The starting design was a 76-residue minibinder with three helices. It laid its first and third helices against a largely helical surface of its target, an XRE family transcriptional regulator from Methylotenera.

Target sequence: MPKKIPENAPISIFALDMIKLWGKTISAQRKLRQITMRDFAHRMDVSLNTLQRIERGEHSVQAGNYLHAMNMLGILDRLCNTPENKMMESRTKRVRYPISKDDPDYF

Starting design: NSEEIKKALMKELVELGKEFLDIVEETGDMEKLGEIFEEFLKIMEEVLAIGGVSPSEYALMMFLHNMMQAILYPNQ

The two are predicted to dock like this:
Amino acid sequence: MPKKIPENAPISIFALDMIKLWGKTISAQRKLRQITMRDFAHRMDVSLNTLQRIERGEHSVQAGNYLHAMNMLGILDRLCNTPENKMMESRTKRVRYPISKDDPDYF
Amino acid sequence: NSEEIKKALMKELVELGKEFLDIVEETGDMEKLGEIFEEFLKIMEEVLAIGGVSPSEYALMMFLHNMMQAILYPNQ
């Protein structure tokens, strides 16, 4: 079933919710450790504005910055699991789980 | 309708996660945080029992679980 994949597919609602939770968690963990925004931005080597965007969960901030923040707080391994082997395997045949429509959308 | 029930329960899990984080920032009341986590676990079991959880729903649910656990049990 050859369907044209949308070139500018919108980000999924679940990805947006995840990123918002990432930002909120980073904020809470920083505050628990009594680290100021300025000090944390300095430790991360990002601008204060960038850290504010991270903690607001803006999806336009690269995922690497969120993972960096989690790592600097010592919580990355607890929050983000190593991908399972099946998720890293390539397939030469039809994808079983719908990316698709029944094919409708999500990611 | 089980799909509608599952989606409503997923929404509740997210709201519990937000409430949890708000309490962490506002008071840090560990007893209240534990109560929220107990409720989260009950709802998570219901979602898994219904089934039909997408990969993104599973990822969101596991993030919330792991986030709460990291705060409640920091020595792990």

On the third helix, the binder's Phe63 sat among the target's Met18, Leu21, Trp22, Thr25 and Leu79. On the first, the binder's Asp22 and Glu25 formed salt bridges with the target's Lys24 and Lys31. Nothing here was measured: every structure and outcome came from a computational prediction.

Each variant was made by editing the best binder so far, called the baseline, and was then compared with it.

## Variant 1: A salt bridge and the tail

The edits were Asp22 to Glu, Pro55 to Tyr, Tyr73 to Glu and Gln76 to Tyr. Asp22 had paired with target Lys24, while Pro55 had no lasting contact. Tyr73 had made a backbone hydrogen bond to target Arg78, which Gln76 grazed.

The binder with these edits was predicted to underperform the baseline. It had no reliable pose, so the cause remained unclear.

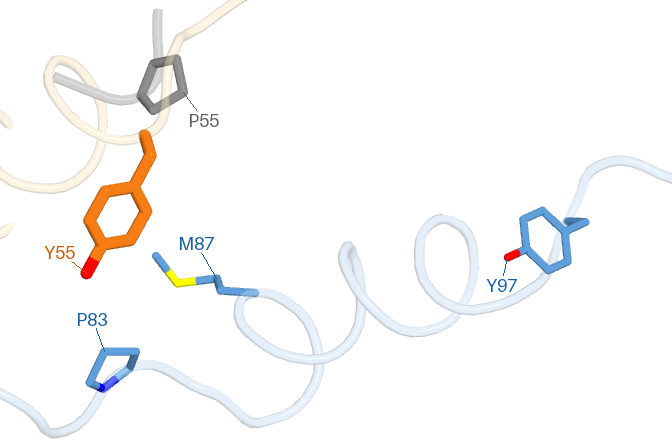
Pro55 to Tyr, with the old side chain in gray, the new one in orange, and target Pro83, Met87 and Tyr97 in blue. Throughout, dashed lines are the polar contacts of just the one model drawn; the text counts only contacts that most of the models share.

## Variant 2: Aromatics at the interface

This variant changed Leu21 to Tyr, Glu57 to Val, Leu60 to Trp and Asn66 to Trp. The binder's Leu21 had rested against target Lys24 and Thr25, Glu57 against target Phe14, and Leu60 against target Phe14 and Met18. Asn66 had brushed target Arg78, Leu79 and Asn81.

Carrying these edits, the binder formed a weaker modelled interaction than the baseline. No dependable pose emerged, perhaps because the new rings crowded the interface.

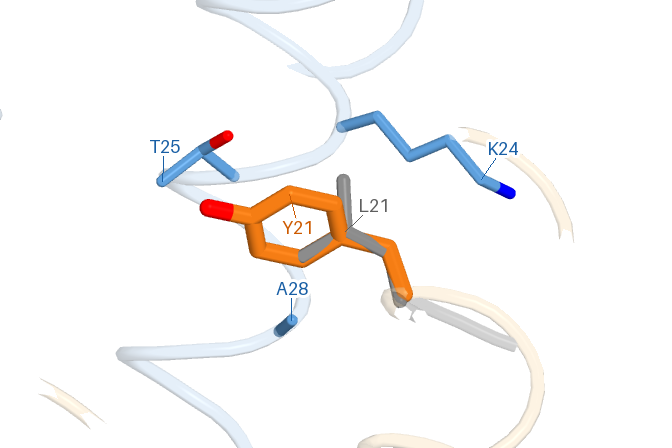
Leu21 to Tyr, overlaid on the baseline pose beside target Lys24, Thr25 and Ala28.

## Variant 3: Leu64 to Val

The only edit was Leu64 to Val, on the third helix, where the leucine had leaned on target Leu21.

With this edit, contact with the target was predicted to strengthen greatly, and the variant became the baseline. Val64 only grazed target Leu21, but the binder's Val14 and Lys18 now reached target Asp17 and Lys24, respectively. A side chain that branches closer to the backbone may have let the first helix settle against the target.

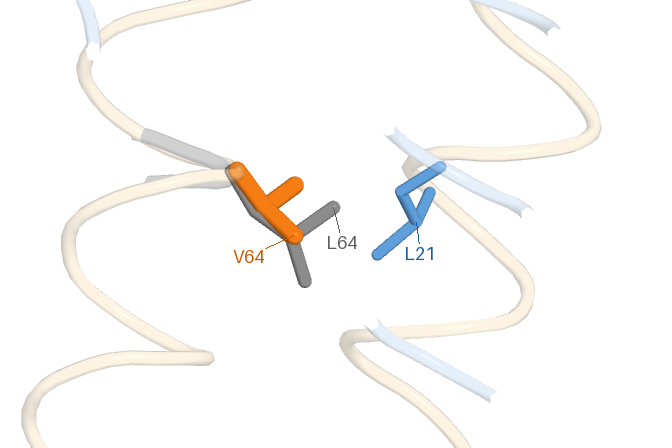
Leu64 to Val beside target Leu21, with the old binder overlaid on the new pose.

## Variant 4: Both contact helices

The edits were Val14 to Arg, Glu25 to Trp, Asn66 to Thr and Gln69 to Asn. Val14 had touched target Asp17, and Glu25 had supplemented its salt bridge with hydrogen bonds to target Ser27 and Ala28. Asn66 had hydrogen-bonded to the backbone of target Arg78, a residue Gln69 brushed.

This binder fell far short of the baseline in predicted binding and could not be placed reliably. Lost polar contacts may have contributed.

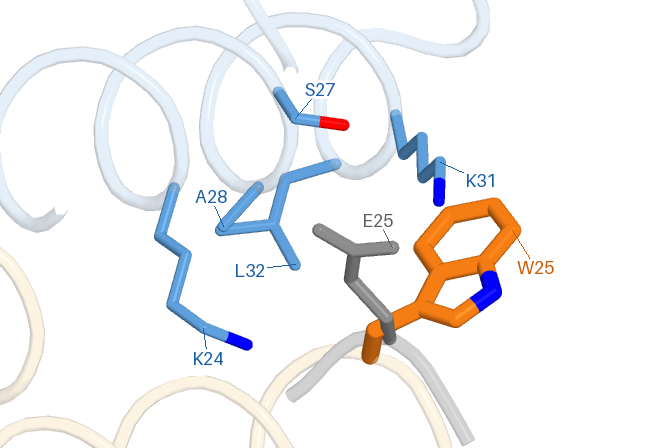
Glu25 to Trp among target Lys24, Ser27, Ala28, Lys31 and Leu32.

## Variant 5: Three charges and a ring

This variant combined Ile5 to Glu, Ser56 to Glu, Tyr58 to Arg and Met67 to Phe. Ser56 had touched target Phe14 and Met67 target Thr25, while the other two had no steady partner.

The computed interaction was far weaker than the baseline's. Phe67 reached target Leu21 as well as Thr25, but the binder's Val14, Lys18 and Val24 lost contacts with target Asp17, Lys24 and Ala28. The rigid ring may have propped the first helix away, though it was not tested alone.

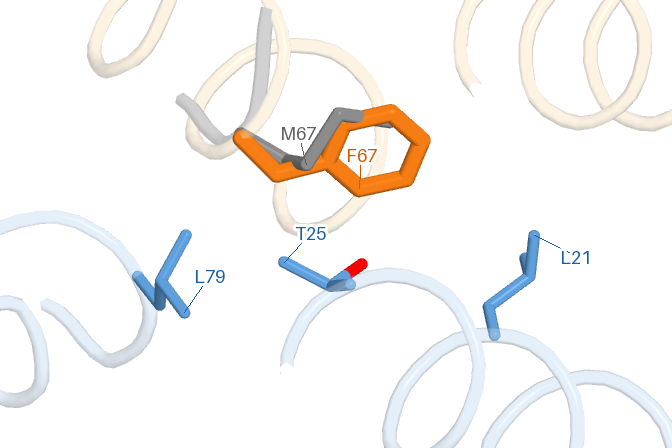
Met67 to Phe with target Leu21, Thr25 and Leu79.

## Variant 6: Moving the negative charges

The edits were Asp22 to Thr, Glu25 to Gln, Gln69 to Glu and Pro74 to Val. The two acids had paired with target Lys24 and Lys31. Gln69 had skimmed target Arg78, to which Pro74 made a backbone hydrogen bond.

With these edits, contact was expected to weaken sharply. There was no trustworthy pose, but removing both salt bridges at once was a plausible cause.

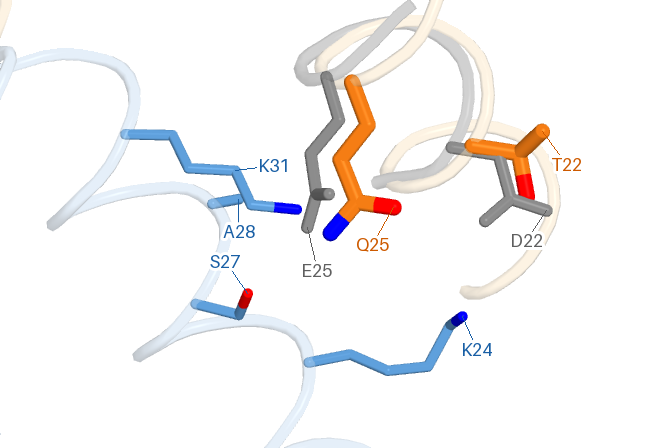
Glu25 to Gln and Asp22 to Thr with target Lys24, Ser27, Ala28 and Lys31.

## Variant 7: Both ends of the third helix

Ser56 to Glu and Tyr58 to Arg returned, joined by Ile71 to Val. Ser56 had met target Phe14, Ile71 had met target Leu32, and Tyr58 had no stable contact.

This binder roughly matched the baseline in predicted binding and was not kept. Its pose shifted, and Val71 only grazed target Gln29. Since the two repeated edits were tolerated here, the loss in variant 5 more likely came from Met67 to Phe or Ile5 to Glu.

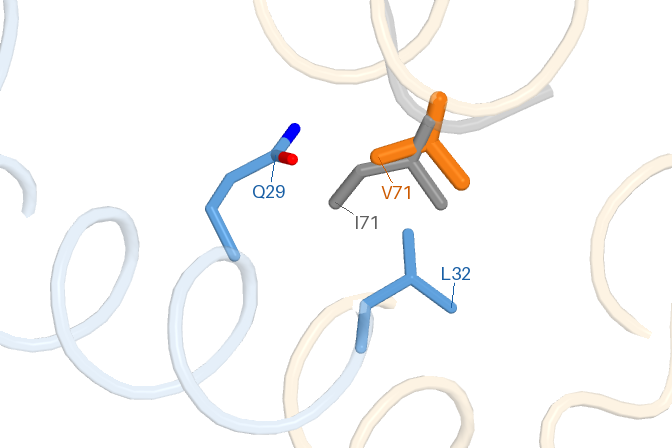
Ile71 to Val with target Gln29 and Leu32.

## Variant 8: Ala70 to Leu

The single edit, Ala70 to Leu, enlarged a third-helix residue that had rested on target Arg78.

Carrying it, the binder formed a weaker predicted interaction than the baseline. Leu70 added contacts with target Ile75 and Leu79, but the binder's Ile71 left target Leu32, its Val24 left target Ala28, and its Asn66 lost a hydrogen bond. In these surroundings, the leucine seemed to fit at the expense of other contacts.

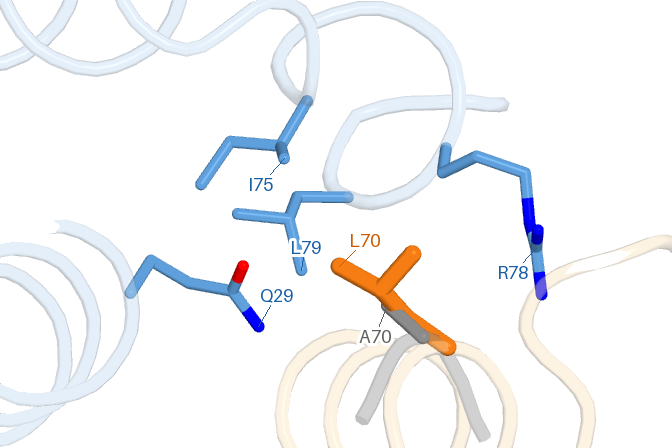
Ala70 to Leu among target Gln29, Ile75, Arg78 and Leu79.

## Variant 9: Met67 to Leu

Met67 to Leu replaced the third-helix side chain that had lain against target Thr25.

With this edit alone, contact was predicted to weaken greatly, and no convincing pose remained. Both residues are hydrophobic and similar in size, so the site probably depended on methionine's flexible, unbranched shape.

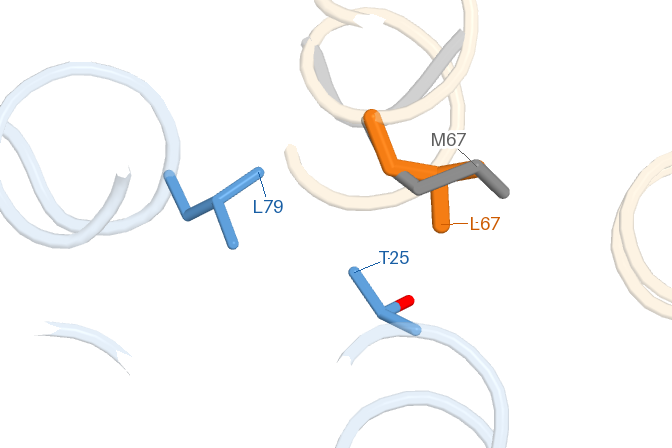
Met67 to Leu, overlaid on the baseline pose with target Thr25 and Leu79.

## Variant 10: Along the third helix

The edits were Tyr58 to Leu, Leu60 to Asp and Phe63 to Leu. Tyr58 had no regular partner, Leu60 had covered target Phe14 and Met18, and Phe63 had nestled among target Met18, Leu21, Trp22, Met70 and Leu79.

This binder was predicted to underperform the baseline by a wide margin and had no settled pose. Putting a charge against a greasy patch and removing the central ring could each have been costly.

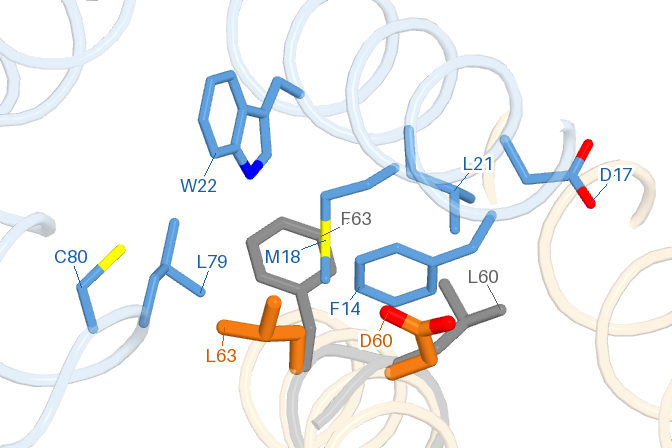
Phe63 to Leu and Leu60 to Asp, overlaid on the baseline pose near target Phe14, Met18, Leu21, Trp22 and Leu79.

## Variant 11: Two helices and the tail

This variant changed Leu21 to Met, Met62 to Tyr, Tyr73 to Phe and Pro74 to Ile. The binder's Leu21 had touched target Lys24 and Thr25, and Met62 had no persistent contact. Both tail residues had made backbone hydrogen bonds to target Arg78.

The modelled interaction was far weaker than the baseline's. With the pose uncertain, contacts offered no explanation.

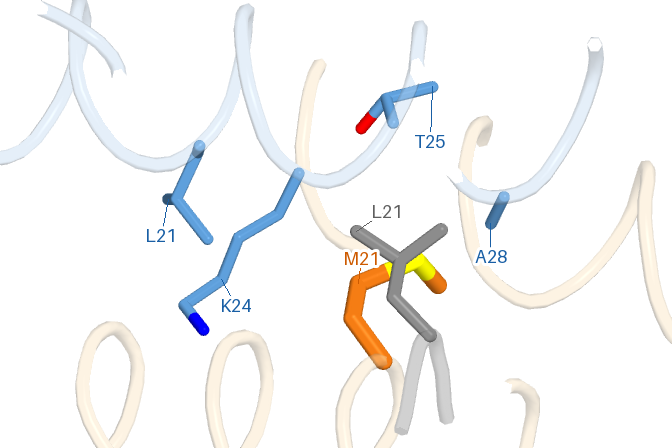
The binder's Leu21 to Met edit with target Leu21, Lys24, Thr25 and Ala28.

## Variant 12: Changing shape and polarity

The edits were Asp22 to Trp, Met67 to Ile, Gln69 to Asp and Ile71 to Thr. In that order, the old residues had paired with target Lys24, rested on target Thr25, brushed target Arg78 and touched target Leu32.

Once these were applied, contact was expected to weaken severely, and the binder had no clear placement. This fitted a preference for methionine at binder position 67, although the lost salt bridge could also have mattered.

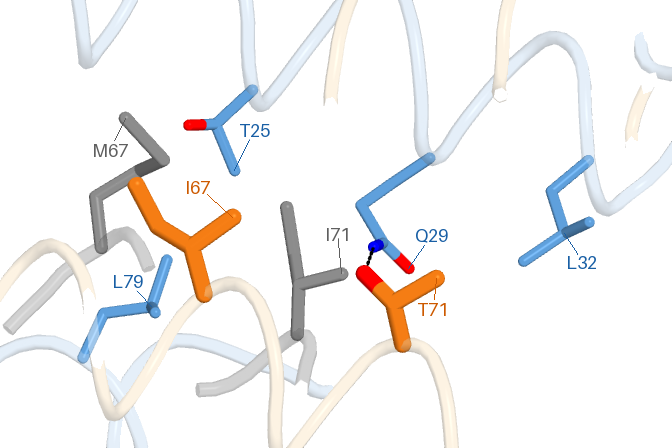
Met67 to Ile and Ile71 to Thr with target Thr25, Gln29, Leu32 and Leu79.

## Variant 13: Glutamates and valines

This variant combined Lys18 to Glu, Ser56 to Glu, Gln69 to Val and Ala70 to Val. Lys18 had lain against target Lys24 and Ser56 against target Phe14. Ala70 and, more lightly, Gln69 had touched target Arg78.

The binder was predicted to roughly match the baseline, which stayed in place. Val70 gained target Ile75, while Glu18 made only glancing contacts and the binder's Val14 and Asn66 lost theirs. Gains and losses may have cancelled.

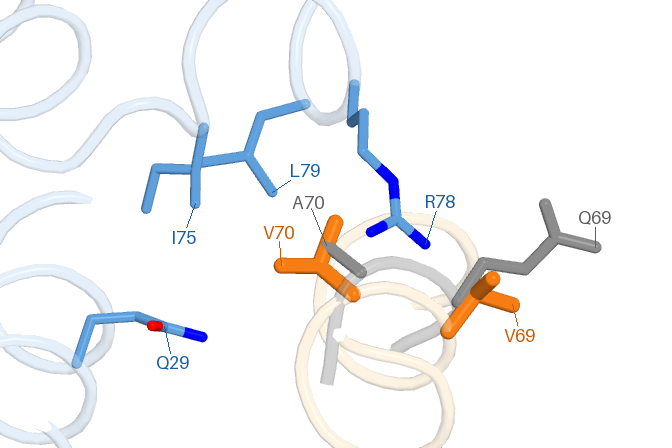
Ala70 to Val and Gln69 to Val with target Gln29, Ile75, Arg78 and Leu79.

## Variant 14: Relocating a ring

The edits were Lys18 to Gln, Phe63 to Met and Asn66 to Phe. Lys18 had touched target Lys24, Phe63 had filled the hydrophobic site around target Trp22, and Asn66 had bonded to the backbone of target Arg78.

Carrying these edits, the binder formed a far weaker computed interaction than the baseline, with no reliable pose. Methionine may have been a poor substitute for the flat ring, but the new bulk at binder position 66 was also suspect.

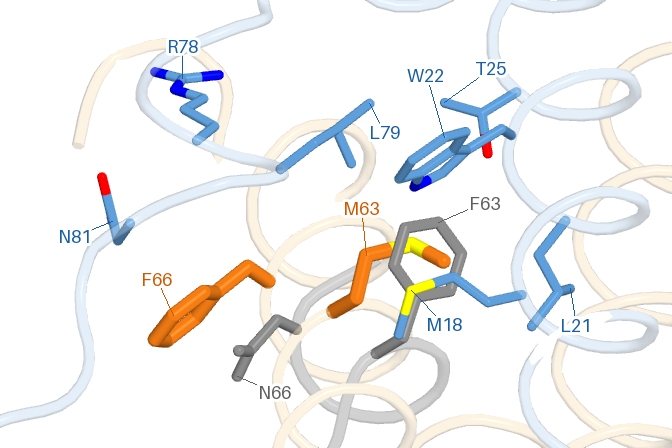
Phe63 to Met and Asn66 to Phe near target Met18, Leu21, Trp22, Arg78 and Leu79.

## Variant 15: Redistributing bulk

This variant changed Met44 to Ala, Ser56 to Glu, Ala70 to Leu and Ile71 to Val. Met44, on the second helix, had no steady target contact. The others had touched target Phe14, Arg78 and Leu32, respectively.

With these edits, contact was predicted to strengthen, and all four entered the baseline. Leu70 lay against target Gln29, Ile75, Arg78 and Leu79, and the binder's Phe63 gained target Thr25, though its Asn66 lost a hydrogen bond. Leu70 alone had been unfavorable, so the smaller Val71 or Ala44 may have helped accommodate it.

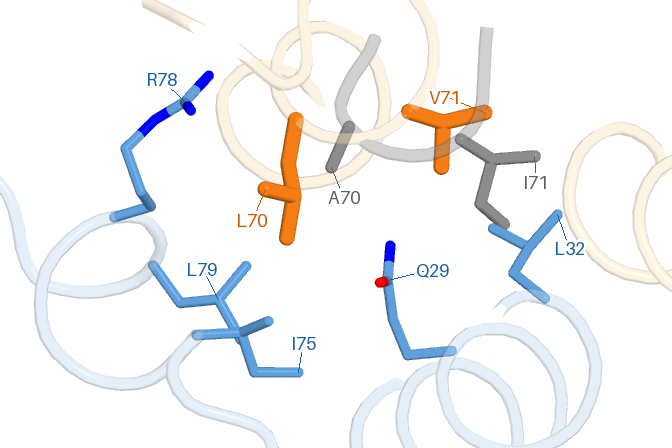
Ala70 to Leu and Ile71 to Val with target Gln29, Leu32, Ile75, Arg78 and Leu79.

## Variant 16: Nonpolar replacements

The edits were Lys18 to Met, Glu25 to Val and Val64 to Ile. Lys18 had touched target Lys24, Glu25 had made polar contacts with target Ser27, Ala28 and Lys31, and Val64 had rested on target Leu21.

This binder was predicted to outbind the baseline and replaced it. Its Met18 spread across target Lys20, Leu21 and Lys24, Val25 met target Ala28 and Lys31, and Ile64 stayed on target Leu21. Methionine may have relieved charge repulsion while covering the lysines' hydrocarbon stems, although no edit was isolated.

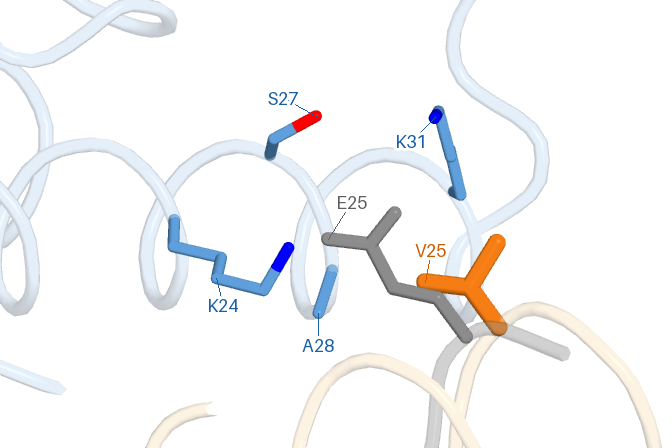
Glu25 to Val with target Lys24, Ser27, Ala28 and Lys31.

## Variant 17: Charges on the third helix

The edits were Glu57 to Asp, Leu60 to Arg, Phe63 to Ile and Leu70 to Glu. Glu57 had touched target Phe14, and Leu60 target Asp17 and Met18. Phe63 had occupied the site around target Trp22, and Leu70 the patch around target Ile75.

The modelled interaction was far weaker than the baseline's, and no credible pose emerged. Losing the ring and replacing two interface leucines with charged residues probably disrupted the hydrophobic contact.

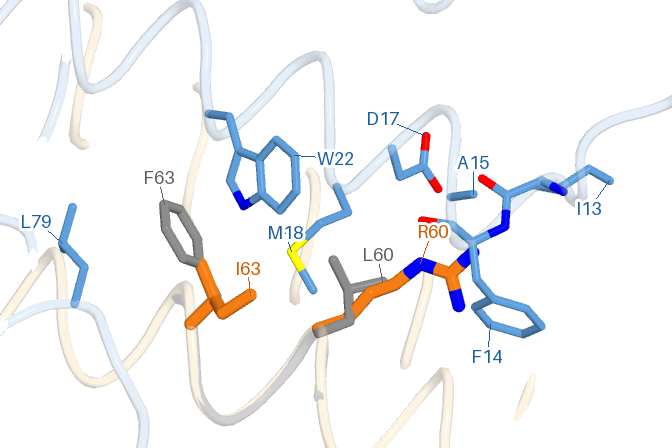
Phe63 to Ile and Leu60 to Arg, overlaid on the baseline pose near target Phe14, Asp17, Met18, Trp22 and Leu79.

## What this target wants

The best design was variant 16, predicted to bind far better than the start. It carried Lys18 to Met, Glu25 to Val, Met44 to Ala, Ser56 to Glu, Leu64 to Ile (by way of Val), Ala70 to Leu and Ile71 to Val.

Final design: NSEEIKKALMKELVELGMEFLDIVVETGDMEKLGEIFEEFLKIAEEVLAIGGVSPEEYALMMFIHNMMQLVLYPNQ

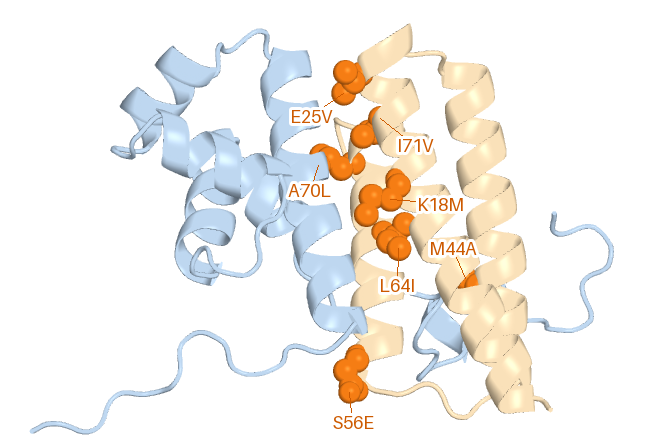
The final complex, with the target in pale blue, the binder in pale orange, and side chains that differ from the start as orange spheres.

The predictions favored a hydrophobic face on the binder's third helix, with aromatic Phe63 in the site around target Trp22, Leu60 on target Met18, and flexible Met67 on target Thr25. At binder position 64, valine was strongly preferred to leucine, and the similarly branched isoleucine was at least tolerated. Leu70 suited the patch around target Ile75 only in a combination that included smaller residues at binder positions 44 and 71.

On the first helix, the favored design placed nonpolar Met18, Leu21 and Val25 along the target's lysine-rich helix. It kept the salt bridge from Asp22 to target Lys24 but managed without the one to target Lys31. Its Asn66, Gln69, Tyr73 and Pro74 supplied hydrogen bonds around target Arg78 and Leu79.

The clearest edit to avoid was Met67 to Leu, and no other replacement tried there fared well. Every variant that replaced the binder's Leu21, Asp22, Leu60, Phe63 or Asn66 also lost predicted binding, though those edits always came with others, leaving their individual costs uncertain.